A nanobody against a DUF2591 domain-containing protein

Our target was a DUF2591 domain-containing protein from Betaproteobacteria, possibly just one domain of it. The site spanned two helical stretches, rich in aromatic residues and lysines, along with nearby loops and the acidic C-terminal tail.

The target sequence: MKVSELKDELLDYWVAKANGVIEVHVVDAHCLVDHMPWKPSINWSQGGPIIEREGINLGHSLEAGSENCVAYMRSGRNRQKGLTPLVAAMRCYVDFKFGEEVSD

The starting nanobody, 117 residues long: QVQLAESGGGLVQPGGSLRLSCSASGGSKEPQLMGWYRQAPGKQRELVASIFIRRPDITNYADSVKGRFTISRDNVEKRVYLEMNNLKPEDTAVYYCNALVSRRDYWGQGTQVTVSS

In silico complex, binder last:
């Protein structure tokens, strides 16, 4: 599965794995980490610290299309798009750790 | 089914060194993340070190082992190593290999590391 296609609880799952979390539970289309909701792709209080810690750059694309938020690492690599800055950033982070594809 | 085999544990004096090895076999897909966890008597299992298989330059360490332990992988085979230097009595534990394959975590049976005079 391409990282550029990850969204919702599946994206949140792989973000937790990128953080090295072992026990990640997917229940009713939600991720749980330590029995708490884990939604870094929509919750700035969870995704923002990752952006800051990893030095993820955020921007907007002038290219045609609906996913116009862009994220990339300080090196300029692992460029990802998303409907929101958090989605783009979390895809960028997963790409950085696992590469452009994950085995589902 | 993926199976993990650990080796290299044993008894060593404080200040000594050990090298743990873990190999993965079975299964049709490559591990995406591998690592070592340890559990001492009366304590919860904790991360020691992990390595991203496609990004082996990205490693994680528990604070208690930074500068003393090094995780690495074999470039050719599904194998990871944990070099443990300057071992201390508090490093005494059962060490478990872990591998993430697809969305499943696999565990080895564990290898005992004992640091004692």

Numbering ran sequentially along each chain, not by an antibody scheme. Every structure and effect here came from computational prediction, not measurement. Each variant carried mutations in the binder and was compared with the baseline, the best design up to that point.

1. We began with F52E in CDR2, where phenylalanine lay against the target's A18, K97 and F98. The F52E form was predicted to grip the target far less tightly. No reliable pose emerged, probably because a charged carboxylate suited this largely nonpolar patch poorly, despite the nearby lysine.

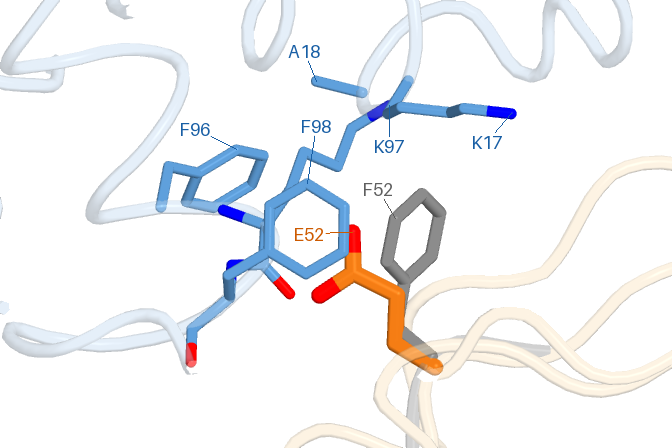
F52E overlaid on the earlier pose, with the old side chain gray, the new one orange, and target residues, including A18, K97 and F98, blue. Each close-up shows one of several predicted models, with close polar atoms joined by dashes; some don't hold up in repeat predictions, and the text doesn't count them.

2. F52I replaced that same ring, resting on target A18, K97 and F98, with a branched aliphatic group. It yielded a much looser binder in the prediction. The complex was again uncertain, suggesting that hydrophobicity alone could not replace the ring's flat shape and reach.

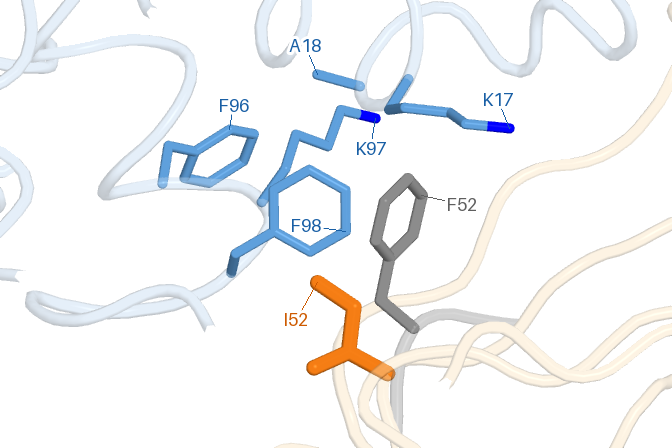
F52I beside target A18, K97 and F98.

3. S102D changed a CDR3 serine that touched the target's S103. As a result, predicted affinity fell steeply. There was no dependable pose to inspect, but the added negative charge may have been repelled by the target's D104.

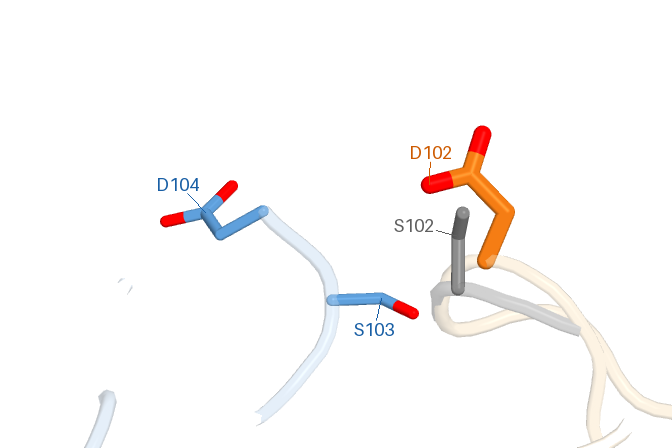
S102D near target S103 and D104.

4. D57G removed a CDR2 side chain that had no consistent contact with the target. The mutation boosted predicted affinity and joined the baseline. Glycine made no steady contact either, but the binder's Y37 and R55 gained hydrogen bonds to the backbone of target G20 and D95, respectively. Perhaps its flexibility let the loop settle more favorably.

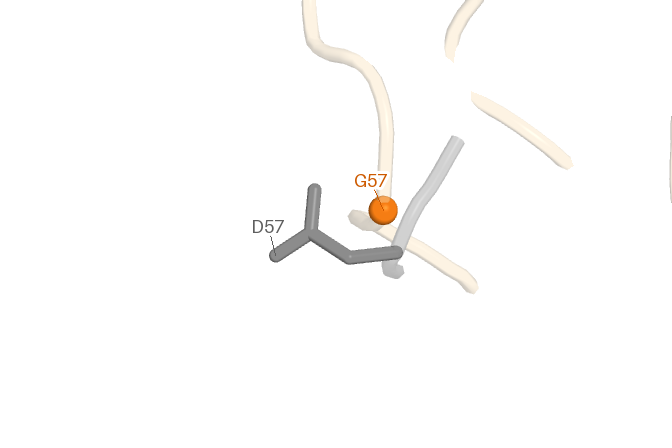
D57G, with no target residue close enough to draw.

5. L100W enlarged a CDR3 leucine that nestled against target W14 and K17. This form was expected to hold the target far more weakly. The model could not place it with confidence; the indole was plausibly too bulky for the space.

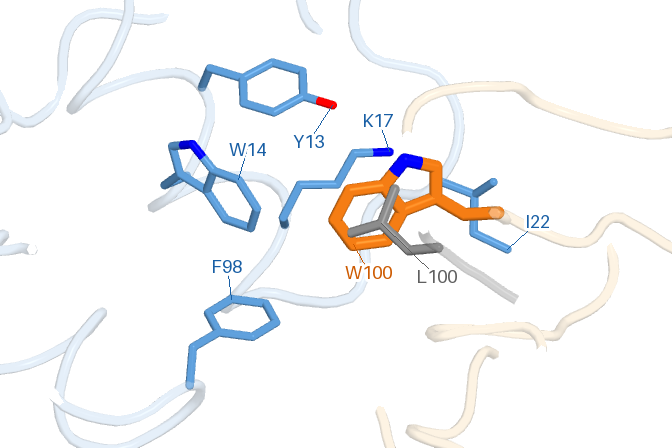
L100W among target Y13, W14 and K17.

6. R103P changed a CDR3 arginine that leaned on target L10, Y13, W14 and D104, formed a salt bridge with D104, and hydrogen-bonded to Y13 through its own backbone. The predicted result was a much looser binder. The pose was unresolved. Proline lacks arginine's reach, charge and backbone NH, and any of those losses could have mattered.

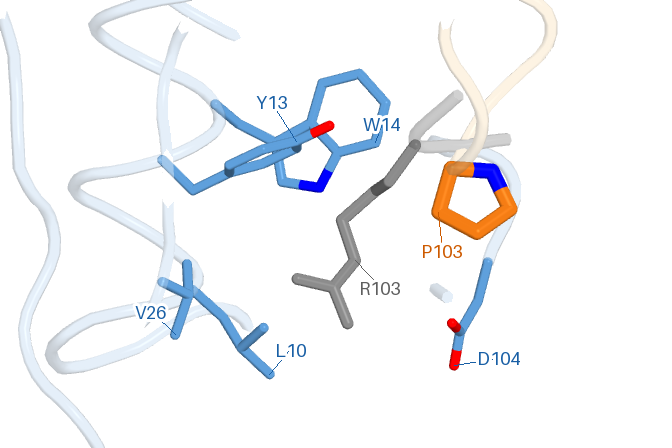
R103P with target L10, Y13, W14 and D104.

7. With L100K we returned to the leucine against target W14 and K17. Predicted affinity dropped sharply. No trustworthy pose appeared, and a positive charge beside the target's K17 was a likely liability. Like tryptophan, lysine may also have fitted poorly where compact leucine sat.

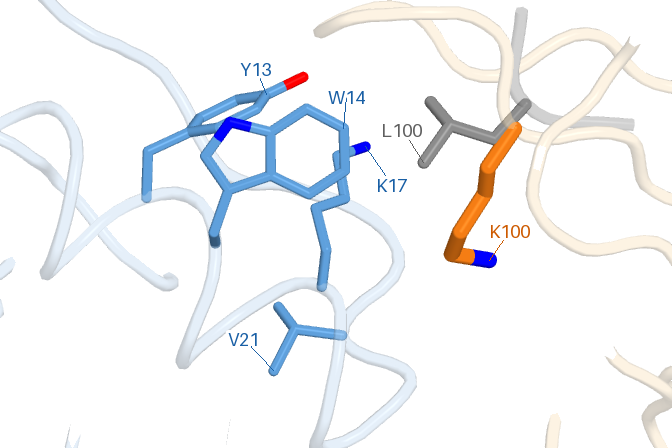
L100K near target Y13, W14 and K17.

8. Next came L33R+R55Y. L33, in CDR1, touched target F98, while R55, in CDR2, lay along target F96 through G99 and hydrogen-bonded to the backbone of D95 and F96. The pair left predicted affinity about level, and we kept the baseline. R33 bonded to the backbone of target K17, Y55 had no lasting contact, and the binder's L100 lost touch with target W14. Meanwhile the binder's R54 took over the bonds to target D95 and F96 and met F98, so a neighboring arginine apparently compensated.

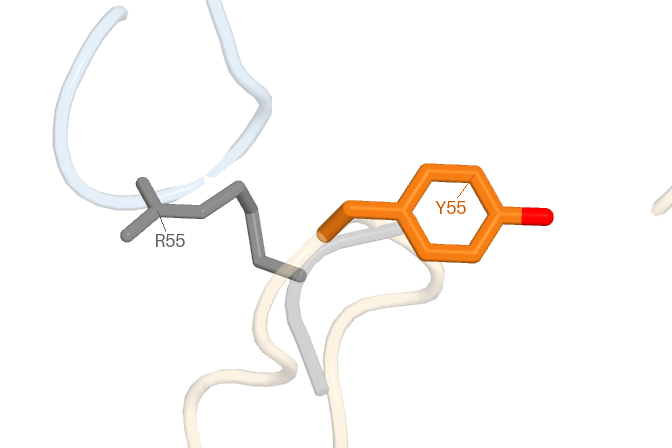
R55Y, with the old binder overlaid on the new pose and no target residue close enough to draw.

9. L100N+R103K changed both the leucine on target W14 and K17 and the arginine spanning target L10, Y13, W14 and D104. This form was predicted to grip far less tightly. Its placement was uncertain. Asparagine offered less nonpolar surface, and lysine kept the charge without the flat guanidinium, but we could not separate their effects.

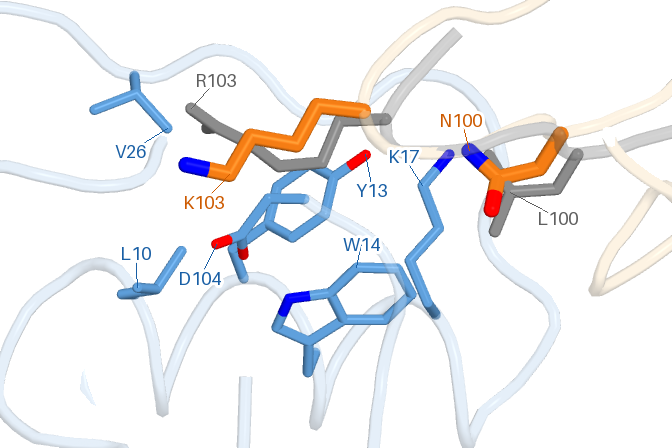
L100N+R103K with target Y13, W14, K17 and D104.

10. F52Y added a hydroxyl to the ring on target A18, K97 and F98. It yielded a looser binder in the model. Tyrosine kept those contacts and even gained a hydrogen bond to the backbone of A18, so the contacts did not explain the loss. Partly burying the hydroxyl may have cost more than the bond repaid.

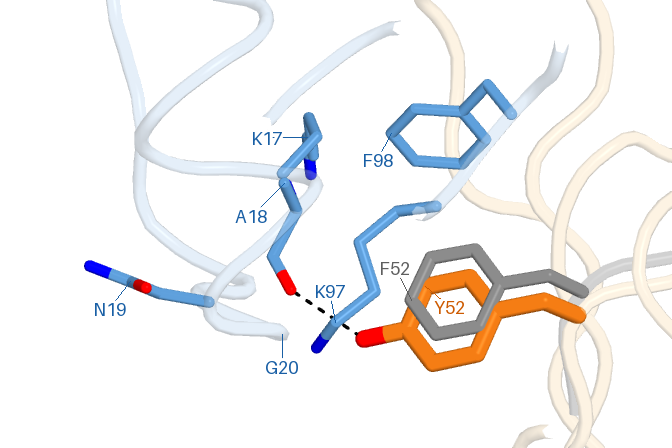
F52Y beside target A18, K97 and F98.

11. F52W+I58Y enlarged the CDR2 residues that covered target A18, K97 and F98 and target F96 and K97, respectively. Computed affinity decreased greatly. No convincing pose formed. Crowding was plausible, though this variant alone could not implicate either mutation.

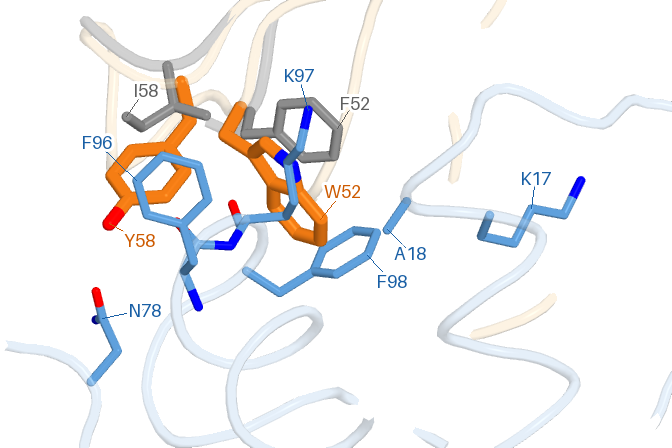
F52W+I58Y overlaid on the earlier pose, near target A18, F96, K97 and F98.

12. R103E reversed the charge of the arginine that lay across target L10, Y13 and W14 and paired with D104. The mutation severely compromised predicted affinity. Glutamate kept only the W14 contact, and the binder's Q32 lost its hydrogen bond to the backbone of target S103. Repulsion from D104 may have disturbed the target's tail.

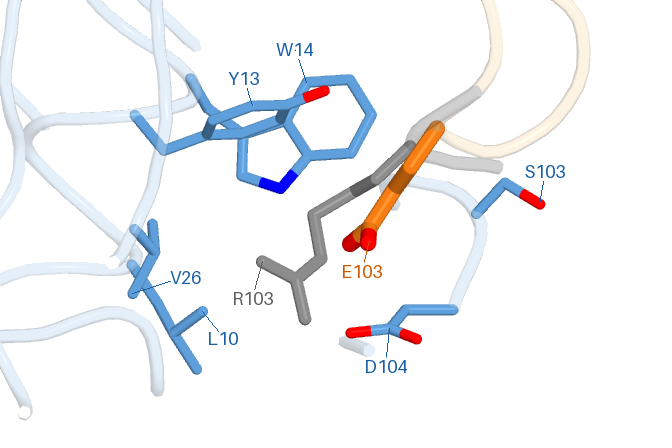
R103E with target Y13, W14, S103 and D104.

13. F52W then appeared alone, replacing the phenylalanine on target A18, K97 and F98. This form was expected to grip much less tightly. It too lacked a reliable pose, so tryptophan sufficed for a large loss without I58Y. Taken together, the substitutions here suggested a nonpolar space closely matched to phenylalanine.

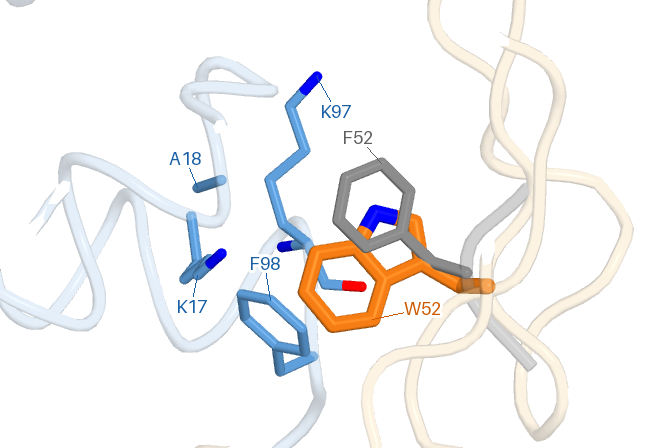
F52W overlaid on the earlier pose, near target A18, K97 and F98.

14. Q32N shortened a CDR1 glutamine that touched target W14, F98 and S103 and hydrogen-bonded to the S103 backbone. It yielded a tighter predicted binder and became the baseline. The contacts were unchanged and offered no explanation, although a shorter amide might make the same bond with less flexibility to give up.

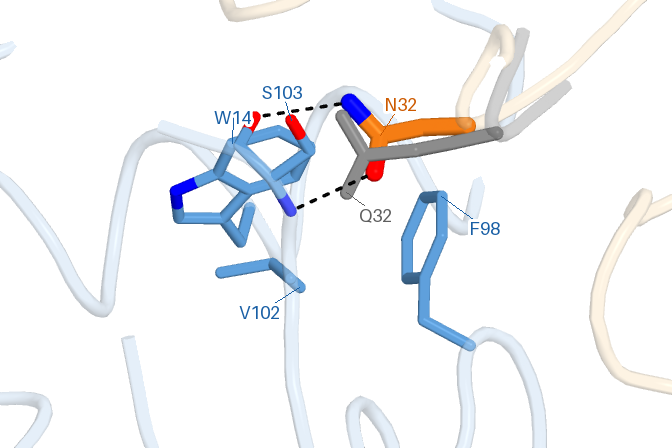
Q32N with target W14, F98 and S103.

15. L33I+T59N changed two residues with only glancing contacts in this baseline: L33 with target K17 and F98, and T59, in CDR2, with target K97. Predicted affinity increased, and we carried both forward. I33 sat more firmly against K17 and F98, N59 still only brushed K97, and the binder's R103 lost contact with target L10. Better packing at position 33 was a plausible reason, but neither mutation was tested alone.

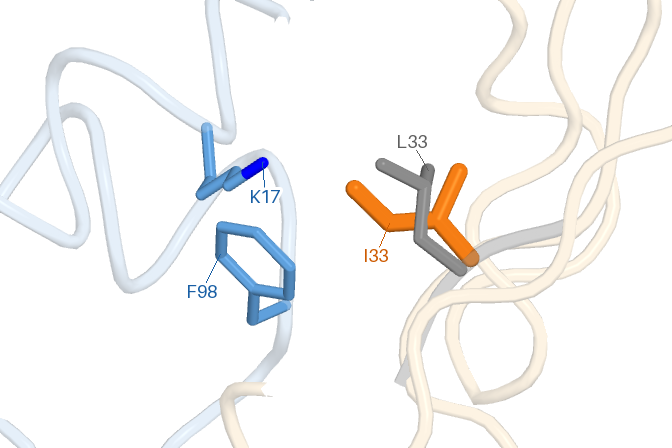
L33I beside target K17 and F98.

16. L100I+D105P altered the leucine on target W14 and K17 and a CDR3 aspartate that formed a salt bridge with K17. The pair heavily compromised predicted affinity. I100 merely grazed target Y13 and K17, and P105 made no stable contact. New contacts from the binder's S102 to target D104 and its R103 to target L10 apparently could not offset the lost packing and charge pair, though each mutation's share remained unknown.

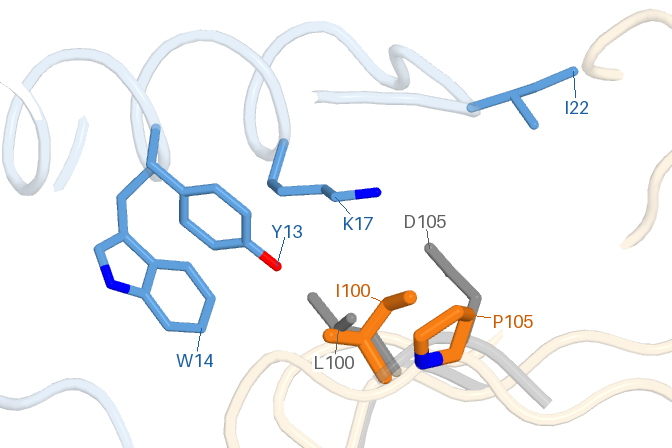
L100I+D105P near target Y13, W14 and K17.

The best design overall therefore carried Q32N+L33I+D57G+T59N. It had a confidently modelled interface and was predicted to bind far better than the starting nanobody.

Its sequence: QVQLAESGGGLVQPGGSLRLSCSASGGSKEPNIMGWYRQAPGKQRELVASIFIRRPGINNYADSVKGRFTISRDNVEKRVYLEMNNLKPEDTAVYYCNALVSRRDYWGQGTQVTVSS

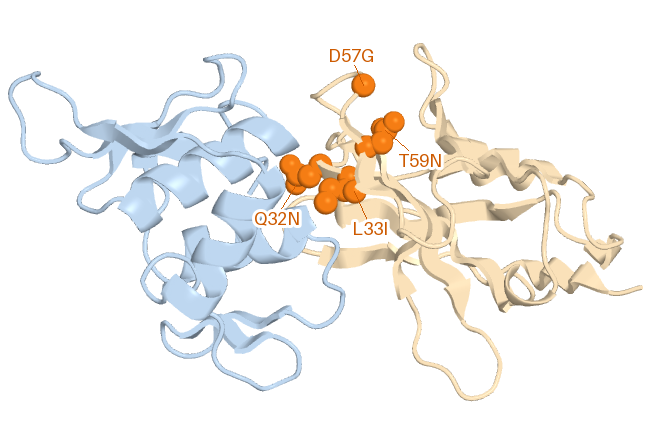
The whole final complex, with the target pale blue, the binder pale orange, and side chains that differ from the start as orange spheres.

So what did this target want? The predictions favored a closely fitted nonpolar core, with binder F52 on target A18, K97 and F98, and binder L100 on target W14 and K17. They favored arginine at binder position 103, lying across target Y13 and W14 and pairing with D104, and a short amide at binder position 32, bonding to the backbone of target S103.

Around that core, the favored design set its I33 against target K17 and F98, its I58 against target F96 and K97, and its D105 in a salt bridge with target K17. Its framework residues Y37, R45 and W107 covered target I22, and its N60 bonded to target A18 and K97. An arginine in CDR2 reached the backbone of target F96, while glycine was preferred to aspartate at binder position 57.

The predictions argued against changing the size or polarity of binder residues 52 and 100, putting proline at its position 103, or placing acidic side chains at its positions 102 and 103, near the target's acidic tail. They favored preserving the core and making small adjustments around it.